# Designing a minibinder against a Caballeronia choica RNA-binding protein

The target was an RNA-binding protein from Caballeronia choica, possibly a single domain of it.

Target sequence: MADLWMGNVEPGTTDEEIKEFLIKYGFPPFDAIEHIEGDGSRPAVLLTFAGVGPEALRHLQPRVHDMFWKNHKINVQVMKDRSE

Starting binder sequence: SPAERERRLYERLPDLNAEAWQLIDRLEAGGQYDAARRFKRLLEEAKRLSLARNVRSGERIVAELRRAVAAQ

Backbone model:
Amino acid sequence: MADLWMGNVEPGTTDEEIKEFLIKYGFPPFDAIEHIEGDGSRPAVLLTFAGVGPEALRHLQPRVHDMFWKNHKINVQVMKDRSE
Amino acid sequence: SPAERERRLYERLPDLNAEAWQLIDRLEAGGQYDAARRFKRLLEEAKRLSLARNVRSGERIVAELRRAVAAQ
């Protein structure tokens, strides 16, 4: 199980649009999505992938990080292992 | 209009990049590891450019990748 952070996503982007975008770049489909509105400046999503580890996401992350997509340059980070 | 051109560039770039990565994967499957590494670096460098320049660089990179894959 591994988590991916995707920041600077255009407001109103649907869960399916995010899923299809990542699949185009070789990601598996995510199993869960949480919308993070935090400080309110720019929305982000936290994506959970049940069937892969963080190293698989680190291999794919450079394909999409800092890419111009939907009016923004997106910020994509592989999260560290969860700690309680 | 400038805004409309910018919207089209935002729509175009993800498709160019996705094709580029698919072609890079094909180079690696064909054993062209040094070439694939070079194209990965070119894509990474292009991210530092403006949107319009990134698109133009992406178009050139995809054209070169198509030729390299075809030559396999």

The site on the target combined helical residues (Phe21, Lys24, Tyr25 and Arg63), hydrophobic strand residues (Met67 and Phe68) and a loop bearing Asn71. The 72-residue binder initially met it mainly through helix 1, with further contacts from helices 2 and 3.

All structures and binding effects here were computed and would need to be confirmed by experiment. Every mutant was made from, and compared with, the current lead, meaning the best binder up to that point.

## The helix 1 face and its neighbours on helices 2 and 3

The first mutant changed tyrosine 10 to glutamate, proline 14 to glutamate and glycine 58 to serine, and was predicted to impair binding severely. The binder's Tyr10 had rested against target Phe68, Trp69, Asn71 and His72, and its Pro14 against target Met67 and Trp69. With both now charged, no reliable complex emerged.

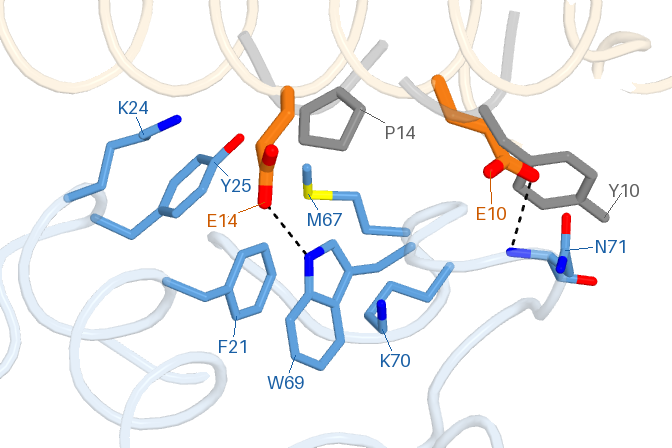
Proline 14 to glutamate and tyrosine 10 to glutamate (old side chains gray, new ones orange), with target residues including Tyr25, Trp69 and Asn71 in blue. Only one of the repeated predictions is pictured each time, with dashes for its possible hydrogen bonds; a bond that most other predictions lack is treated as absent in the text.

Glutamate 44 to alanine with asparagine 54 to tryptophan underperformed badly in silico. The binder's Glu44, on helix 2, had only grazed target Pro62, while its Asn54, on helix 3, had leaned on target Phe68. The mutant could not be placed with confidence, and neither mutation could be singled out.

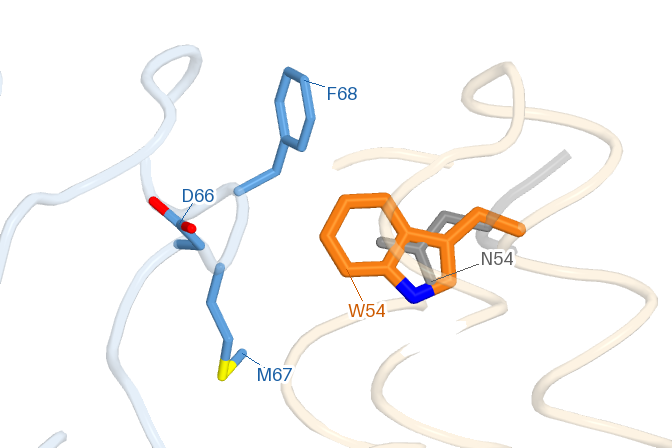
Asparagine 54 to tryptophan beside target Asp66, Met67 and Phe68.

Glutamate 6 to arginine, proline 14 to glutamate and glycine 58 to serine were together predicted to improve binding, and this mutant became the current lead. The new Glu14 formed a salt bridge with target Lys24, hydrogen-bonded to target Tyr25 and lay against nearby aromatic rings. Binder Gln22 gained a hydrogen bond to the target backbone, while binder Tyr10 let go of target Trp69 and Asn71. Positions 6 and 58 made no lasting contact, though no mutation was tested alone.

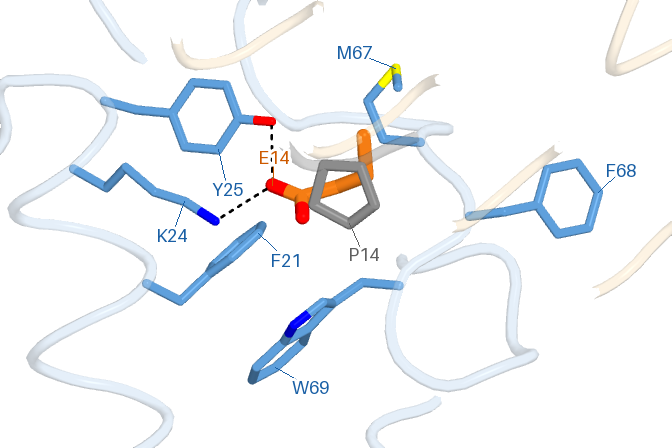
Proline 14 to glutamate among target Phe21, Lys24, Tyr25 and Trp69.

On this background, asparagine 54 to tryptophan alone was expected to hurt greatly. The asparagine no longer had a steady partner on the target, and the tryptophan mutant had no dependable pose, so the contacts offered no explanation.

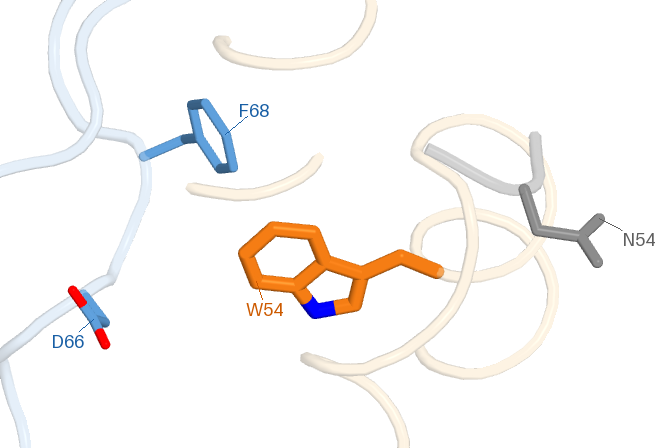
Asparagine 54 to tryptophan, overlaid on the earlier design's pose, near target Asp66 and Phe68.

Glutamate 44 to alanine alone was predicted to impair binding sharply. The glutamate had no consistent target contact, yet its removal left the complex uncertain. An indirect role in the binder's fold or charge balance was possible.

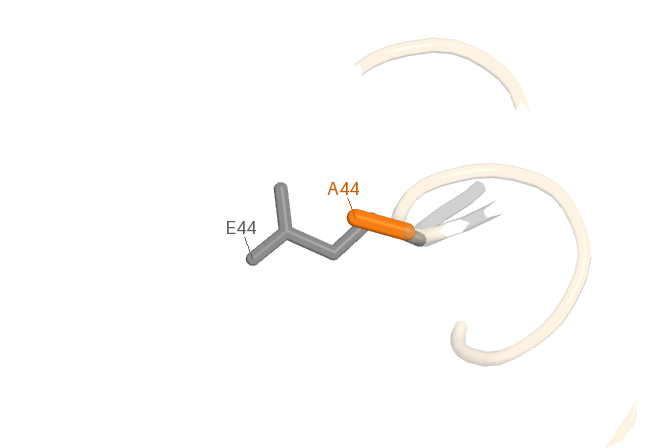
Glutamate 44 to alanine, with no target residue near enough to draw.

Tyrosine 10 to glutamate with asparagine 54 to tryptophan outperformed the current lead in silico, and both were carried forward. The new Trp54 covered target Met67 and Phe68, a hydrophobic surface suited to a broad indole ring. Binder Glu10 stayed against target Phe68, where binder Leu13 joined it. Each mutation had fared poorly without the other, suggesting that they were coupled, perhaps because this patch accommodated a large ring from only one position.

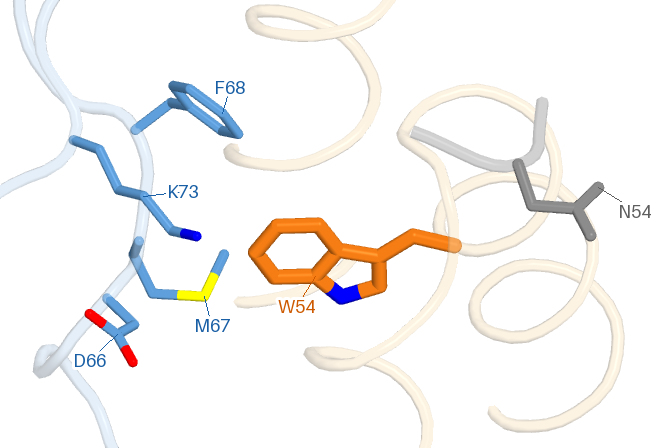
Asparagine 54 to tryptophan, with the old binder overlaid on the new pose, near target Met67, Phe68 and Lys73.

Changing tryptophan 54 to tyrosine was expected to hurt considerably. No convincing pose remained, and the smaller, more polar ring may have been unable to cover target Met67 and Phe68 as the indole had.

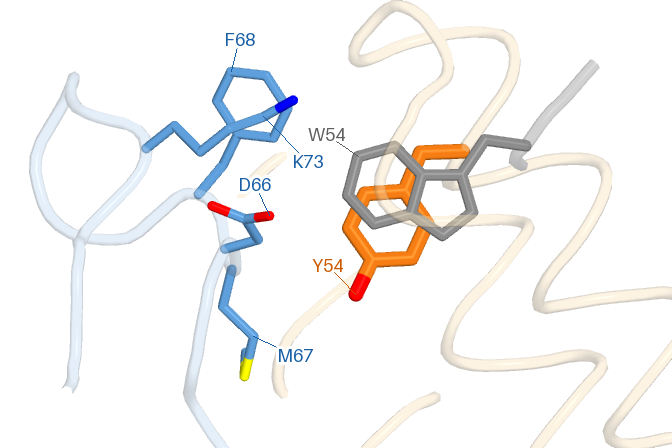
Tryptophan 54 to tyrosine beside target Asp66, Met67, Phe68 and Lys73.

## Around target Arg63, Lys24 and the strand

Aspartate 25 to alanine, on helix 1, underperformed in silico. It removed a salt bridge to target Arg63, which a methyl group could not replace. New packing between binder Ala18 and target Lys24 apparently did not compensate.

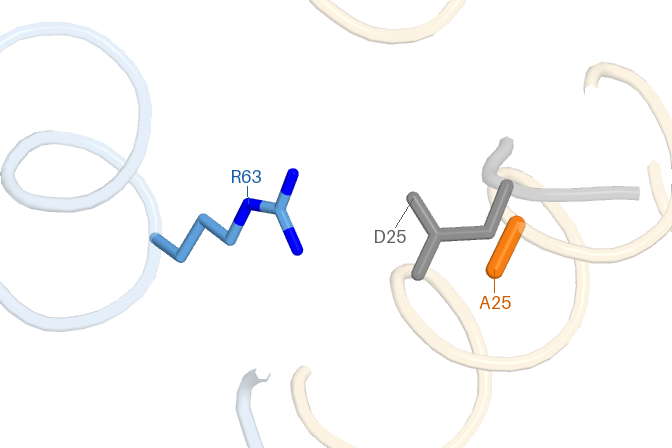
Aspartate 25 to alanine opposite target Arg63.

Tryptophan 21 to glutamate with lysine 47 to leucine was predicted to impair binding heavily. The binder's Trp21 had lain against target Tyr25 and Arg63, and its Lys47 had reached from helix 2 to hydrogen-bond with the target backbone at Pro62 and His65. The mutant had no trustworthy pose. Lost aromatic packing was a plausible cause, but was not isolated.

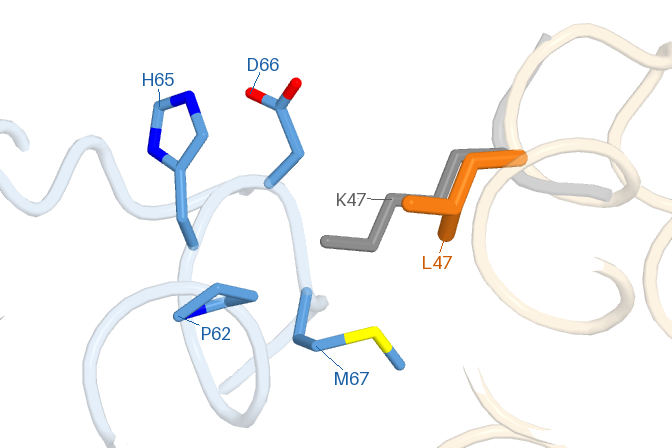
Lysine 47 to leucine, overlaid on the earlier design's pose, near target Pro62, His65, Asp66 and Met67.

Leucine 13 to glutamine with aspartate 25 to alanine underperformed by a wide margin in silico. The leucine, on helix 1, had nestled against target Met67 and Phe68, whereas the polar glutamine only brushed the latter. The salt bridge to target Arg63 was lost again. Since the alanine alone had cost less, losing the leucine's hydrophobic contact probably added to the damage.

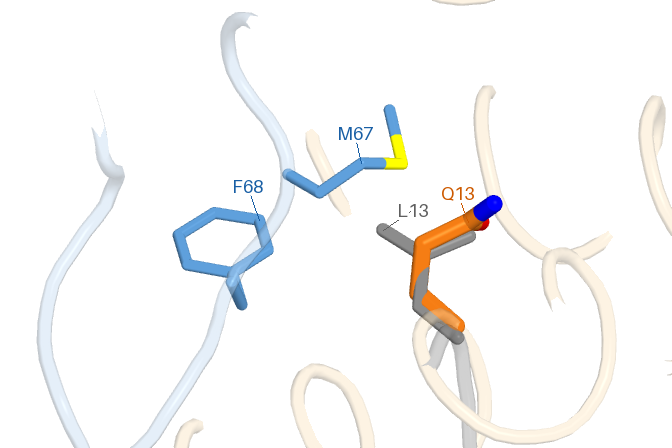
Leucine 13 to glutamine beside target Met67 and Phe68.

Glutamate 14 to alanine was expected to hurt severely. The salt bridge to target Lys24 disappeared, and the short side chain scarcely reached target Tyr25 and Phe68. Binder Asn17 also lost its hydrogen bond to target Tyr25, suggesting that the glutamate supported a wider polar network.

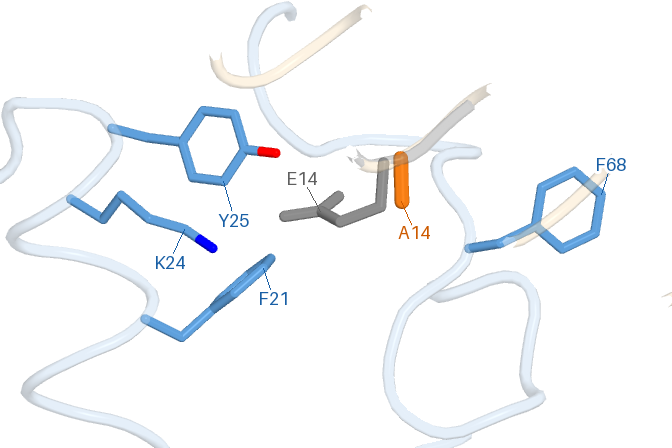
Glutamate 14 to alanine near target Phe21, Lys24, Tyr25 and Phe68.

A mutant combining leucine 13 to glutamine, aspartate 25 to asparagine and glutamate 44 to leucine greatly underperformed in silico. It gave up the hydrophobic side chain facing the target strand and the charge facing target Arg63, and yielded no reliable complex. The share of each mutation was unclear.

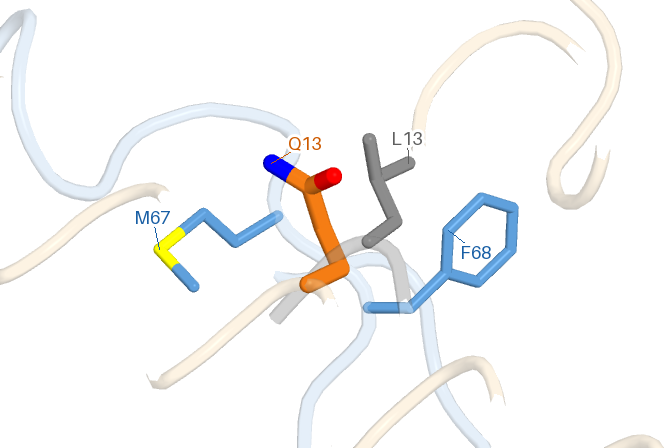
Leucine 13 to glutamine, with target Met67 and Phe68.

## Around target Tyr25 and the backbone near Arg63

Glutamate 14 to phenylalanine was predicted to impair binding strongly. The ring settled against target Phe21, Lys24, Tyr25 and Trp69, but the salt bridge was gone and binder Leu13 slipped off target Phe68. Together with the alanine result, this suggested that charge pairing mattered more here than added hydrophobic surface.

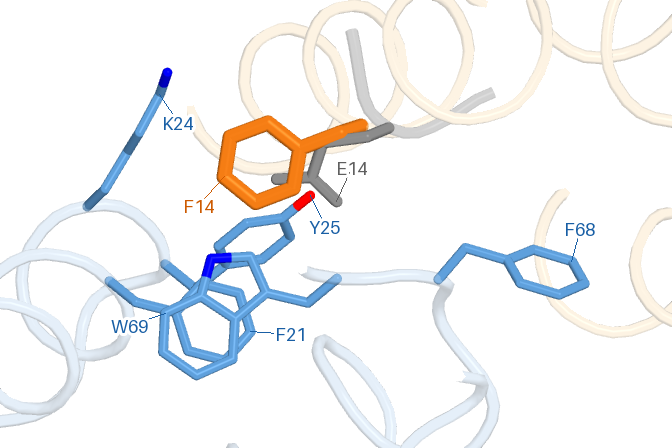
Glutamate 14 to phenylalanine among target Phe21, Lys24, Tyr25 and Trp69.

Asparagine 17 to arginine, one helical turn along, was expected to hurt substantially. Arginine kept the hydrogen bond to the backbone of target Arg63 and the contact with target Met67, but lost the bond to target Tyr25. Although binder Glu14 and Asp15 gained contacts, binder Leu13 left the target strand, as if the longer side chain had shifted the helix.

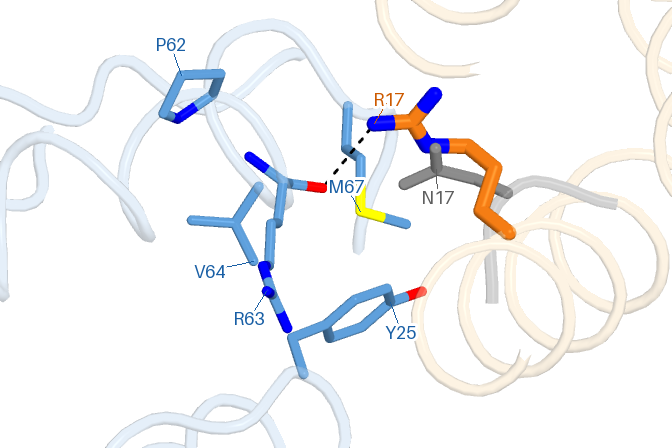
Asparagine 17 to arginine near target Tyr25, Arg63 and Met67.

Arginine 7 to leucine, alanine 18 to valine and tryptophan 21 to histidine, all on helix 1, together underperformed badly in silico. Position 7 still skimmed target Asn71, position 18 still met target Tyr25, and position 21 still met target Tyr25 and Arg63. These largely unchanged contacts did not explain the drop.

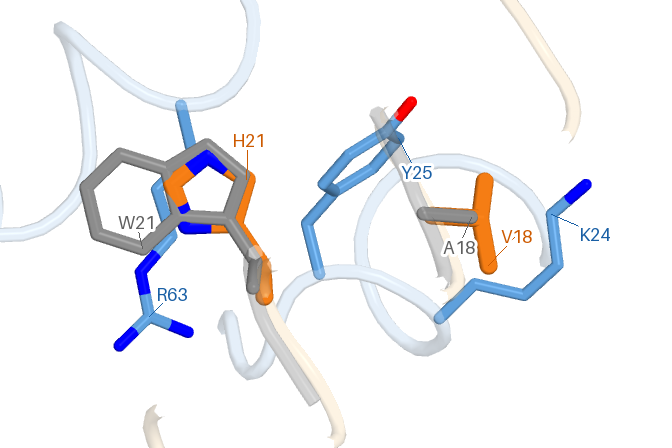
Tryptophan 21 to histidine and alanine 18 to valine beside target Lys24, Tyr25 and Arg63.

Lysine 47 to serine was predicted to improve binding and was kept in the current lead. Serine gave up the lysine's hydrogen bonds to the target backbone at Pro62 and His65 and found no stable partner. Meanwhile, binder Glu14 gained packing against target Phe21 and Met67, and its backbone bonded to target Tyr25. Shortening this helix 2 side chain may have let helix 1 seat better.

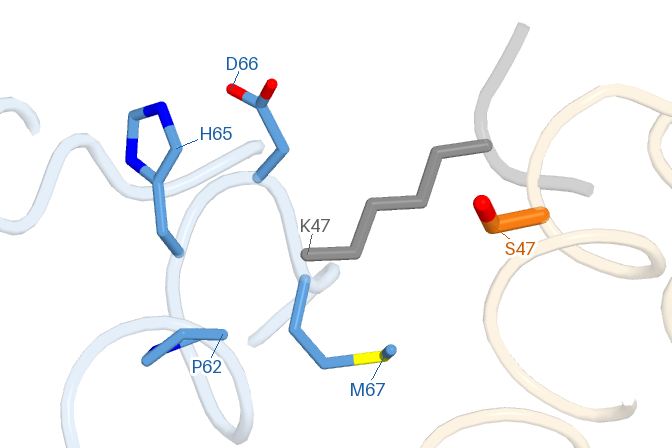
Lysine 47 to serine near target Pro62, His65, Asp66 and Met67.

Asparagine 17 to tyrosine was predicted to impair binding drastically. The compact amide had linked target Tyr25 and the backbone of target Arg63, and the tyrosine mutant could not be docked reliably. As with arginine, the replacement was probably too large for the space.

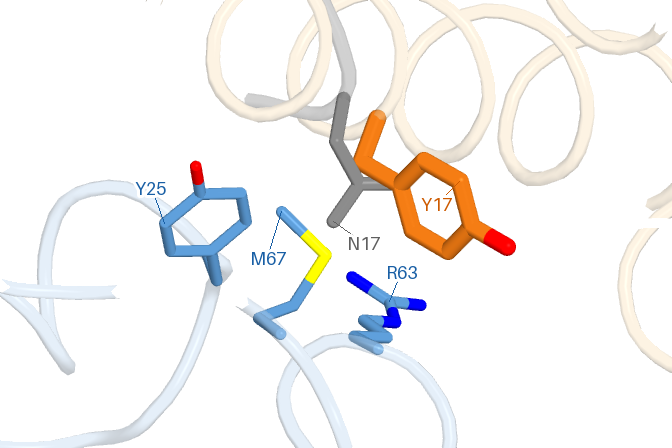
Asparagine 17 to tyrosine among target Tyr25, Arg63 and Met67.

Changing alanine 18 to lysine was expected to hurt greatly. The alanine had sat snugly against target Lys24 and Tyr25, and no credible pose survived its replacement. A long, positive side chain there could both crowd the interface and repel the target's lysine.

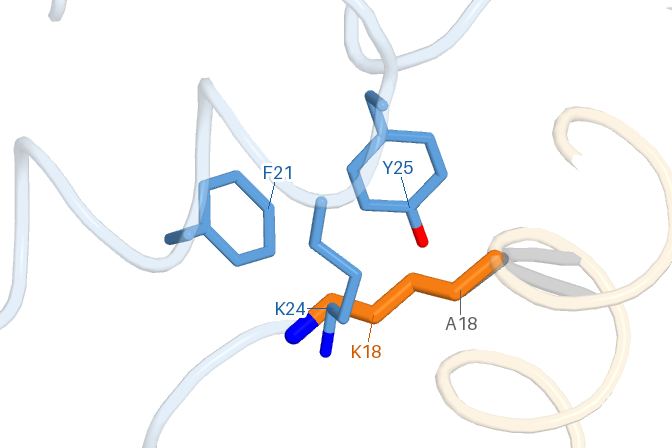
Alanine 18 to lysine, overlaid on the earlier design's pose, near target Phe21, Lys24 and Tyr25.

## Around target Phe68

Glutamate 10 to glutamine, leucine 13 to isoleucine and leucine 51 to methionine together underperformed markedly in silico. Each new side chain touched target Phe68, with the methionine on helix 3 making fuller contact than before. However, position 13 lost target Met67, and binder Glu14 lost its packing against target Phe21, Tyr25 and Met67. These conservative changes may have jointly displaced helix 1.

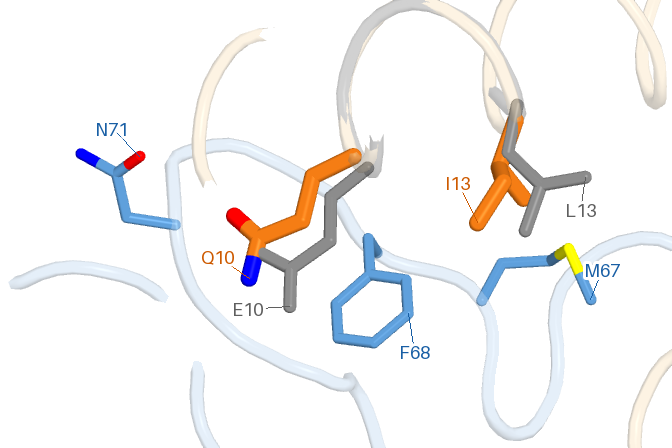
Leucine 13 to isoleucine and glutamate 10 to glutamine near target Met67, Phe68 and Asn71.

## The whole interface

The best design overall was the lead obtained with lysine 47 to serine, which far outperformed the starting binder in silico and had a confidently predicted interface. It differed from the start by Arg6, Glu10, Glu14, Ser47, Trp54 and Ser58.

Final binder sequence: SPAERRRRLEERLEDLNAEAWQLIDRLEAGGQYDAARRFKRLLEEASRLSLARWVRSSERIVAELRRAVAAQ

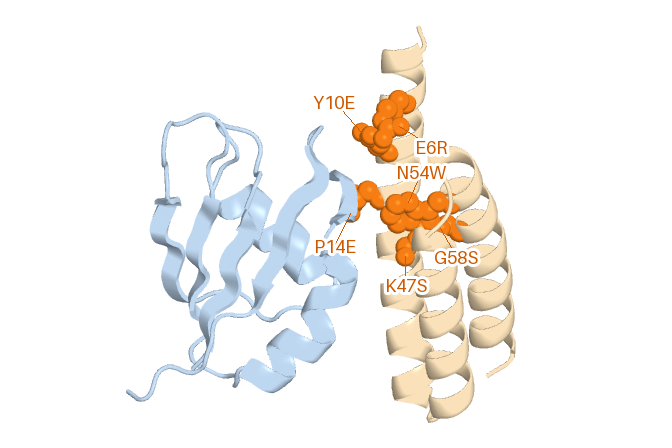
The final complex, with the target pale blue, the binder pale orange and side chains that differ from the start as orange spheres.

The predictions favored an interface carried by binder helix 1. They preferred acidic side chains at positions 14 and 25, paired with target Lys24 and Arg63. Around target Tyr25, they favored a compact hydrogen-bonding asparagine at 17 and a small alanine at 18, alongside the retained tryptophan at 21. Target Met67 and Phe68 were best served by leucine at 13 and tryptophan at 54, the latter only when accompanied by glutamate at 10. On helix 2, a short serine at 47 was preferred to lysine, and glutamate at 44 was worth keeping despite its minimal contact.

The predictions disfavored bulky side chains at binder positions 17 and 18, a polar one at 13, removal of the acids at 14 and 25, and making either of the paired changes at 10 and 54 without the other.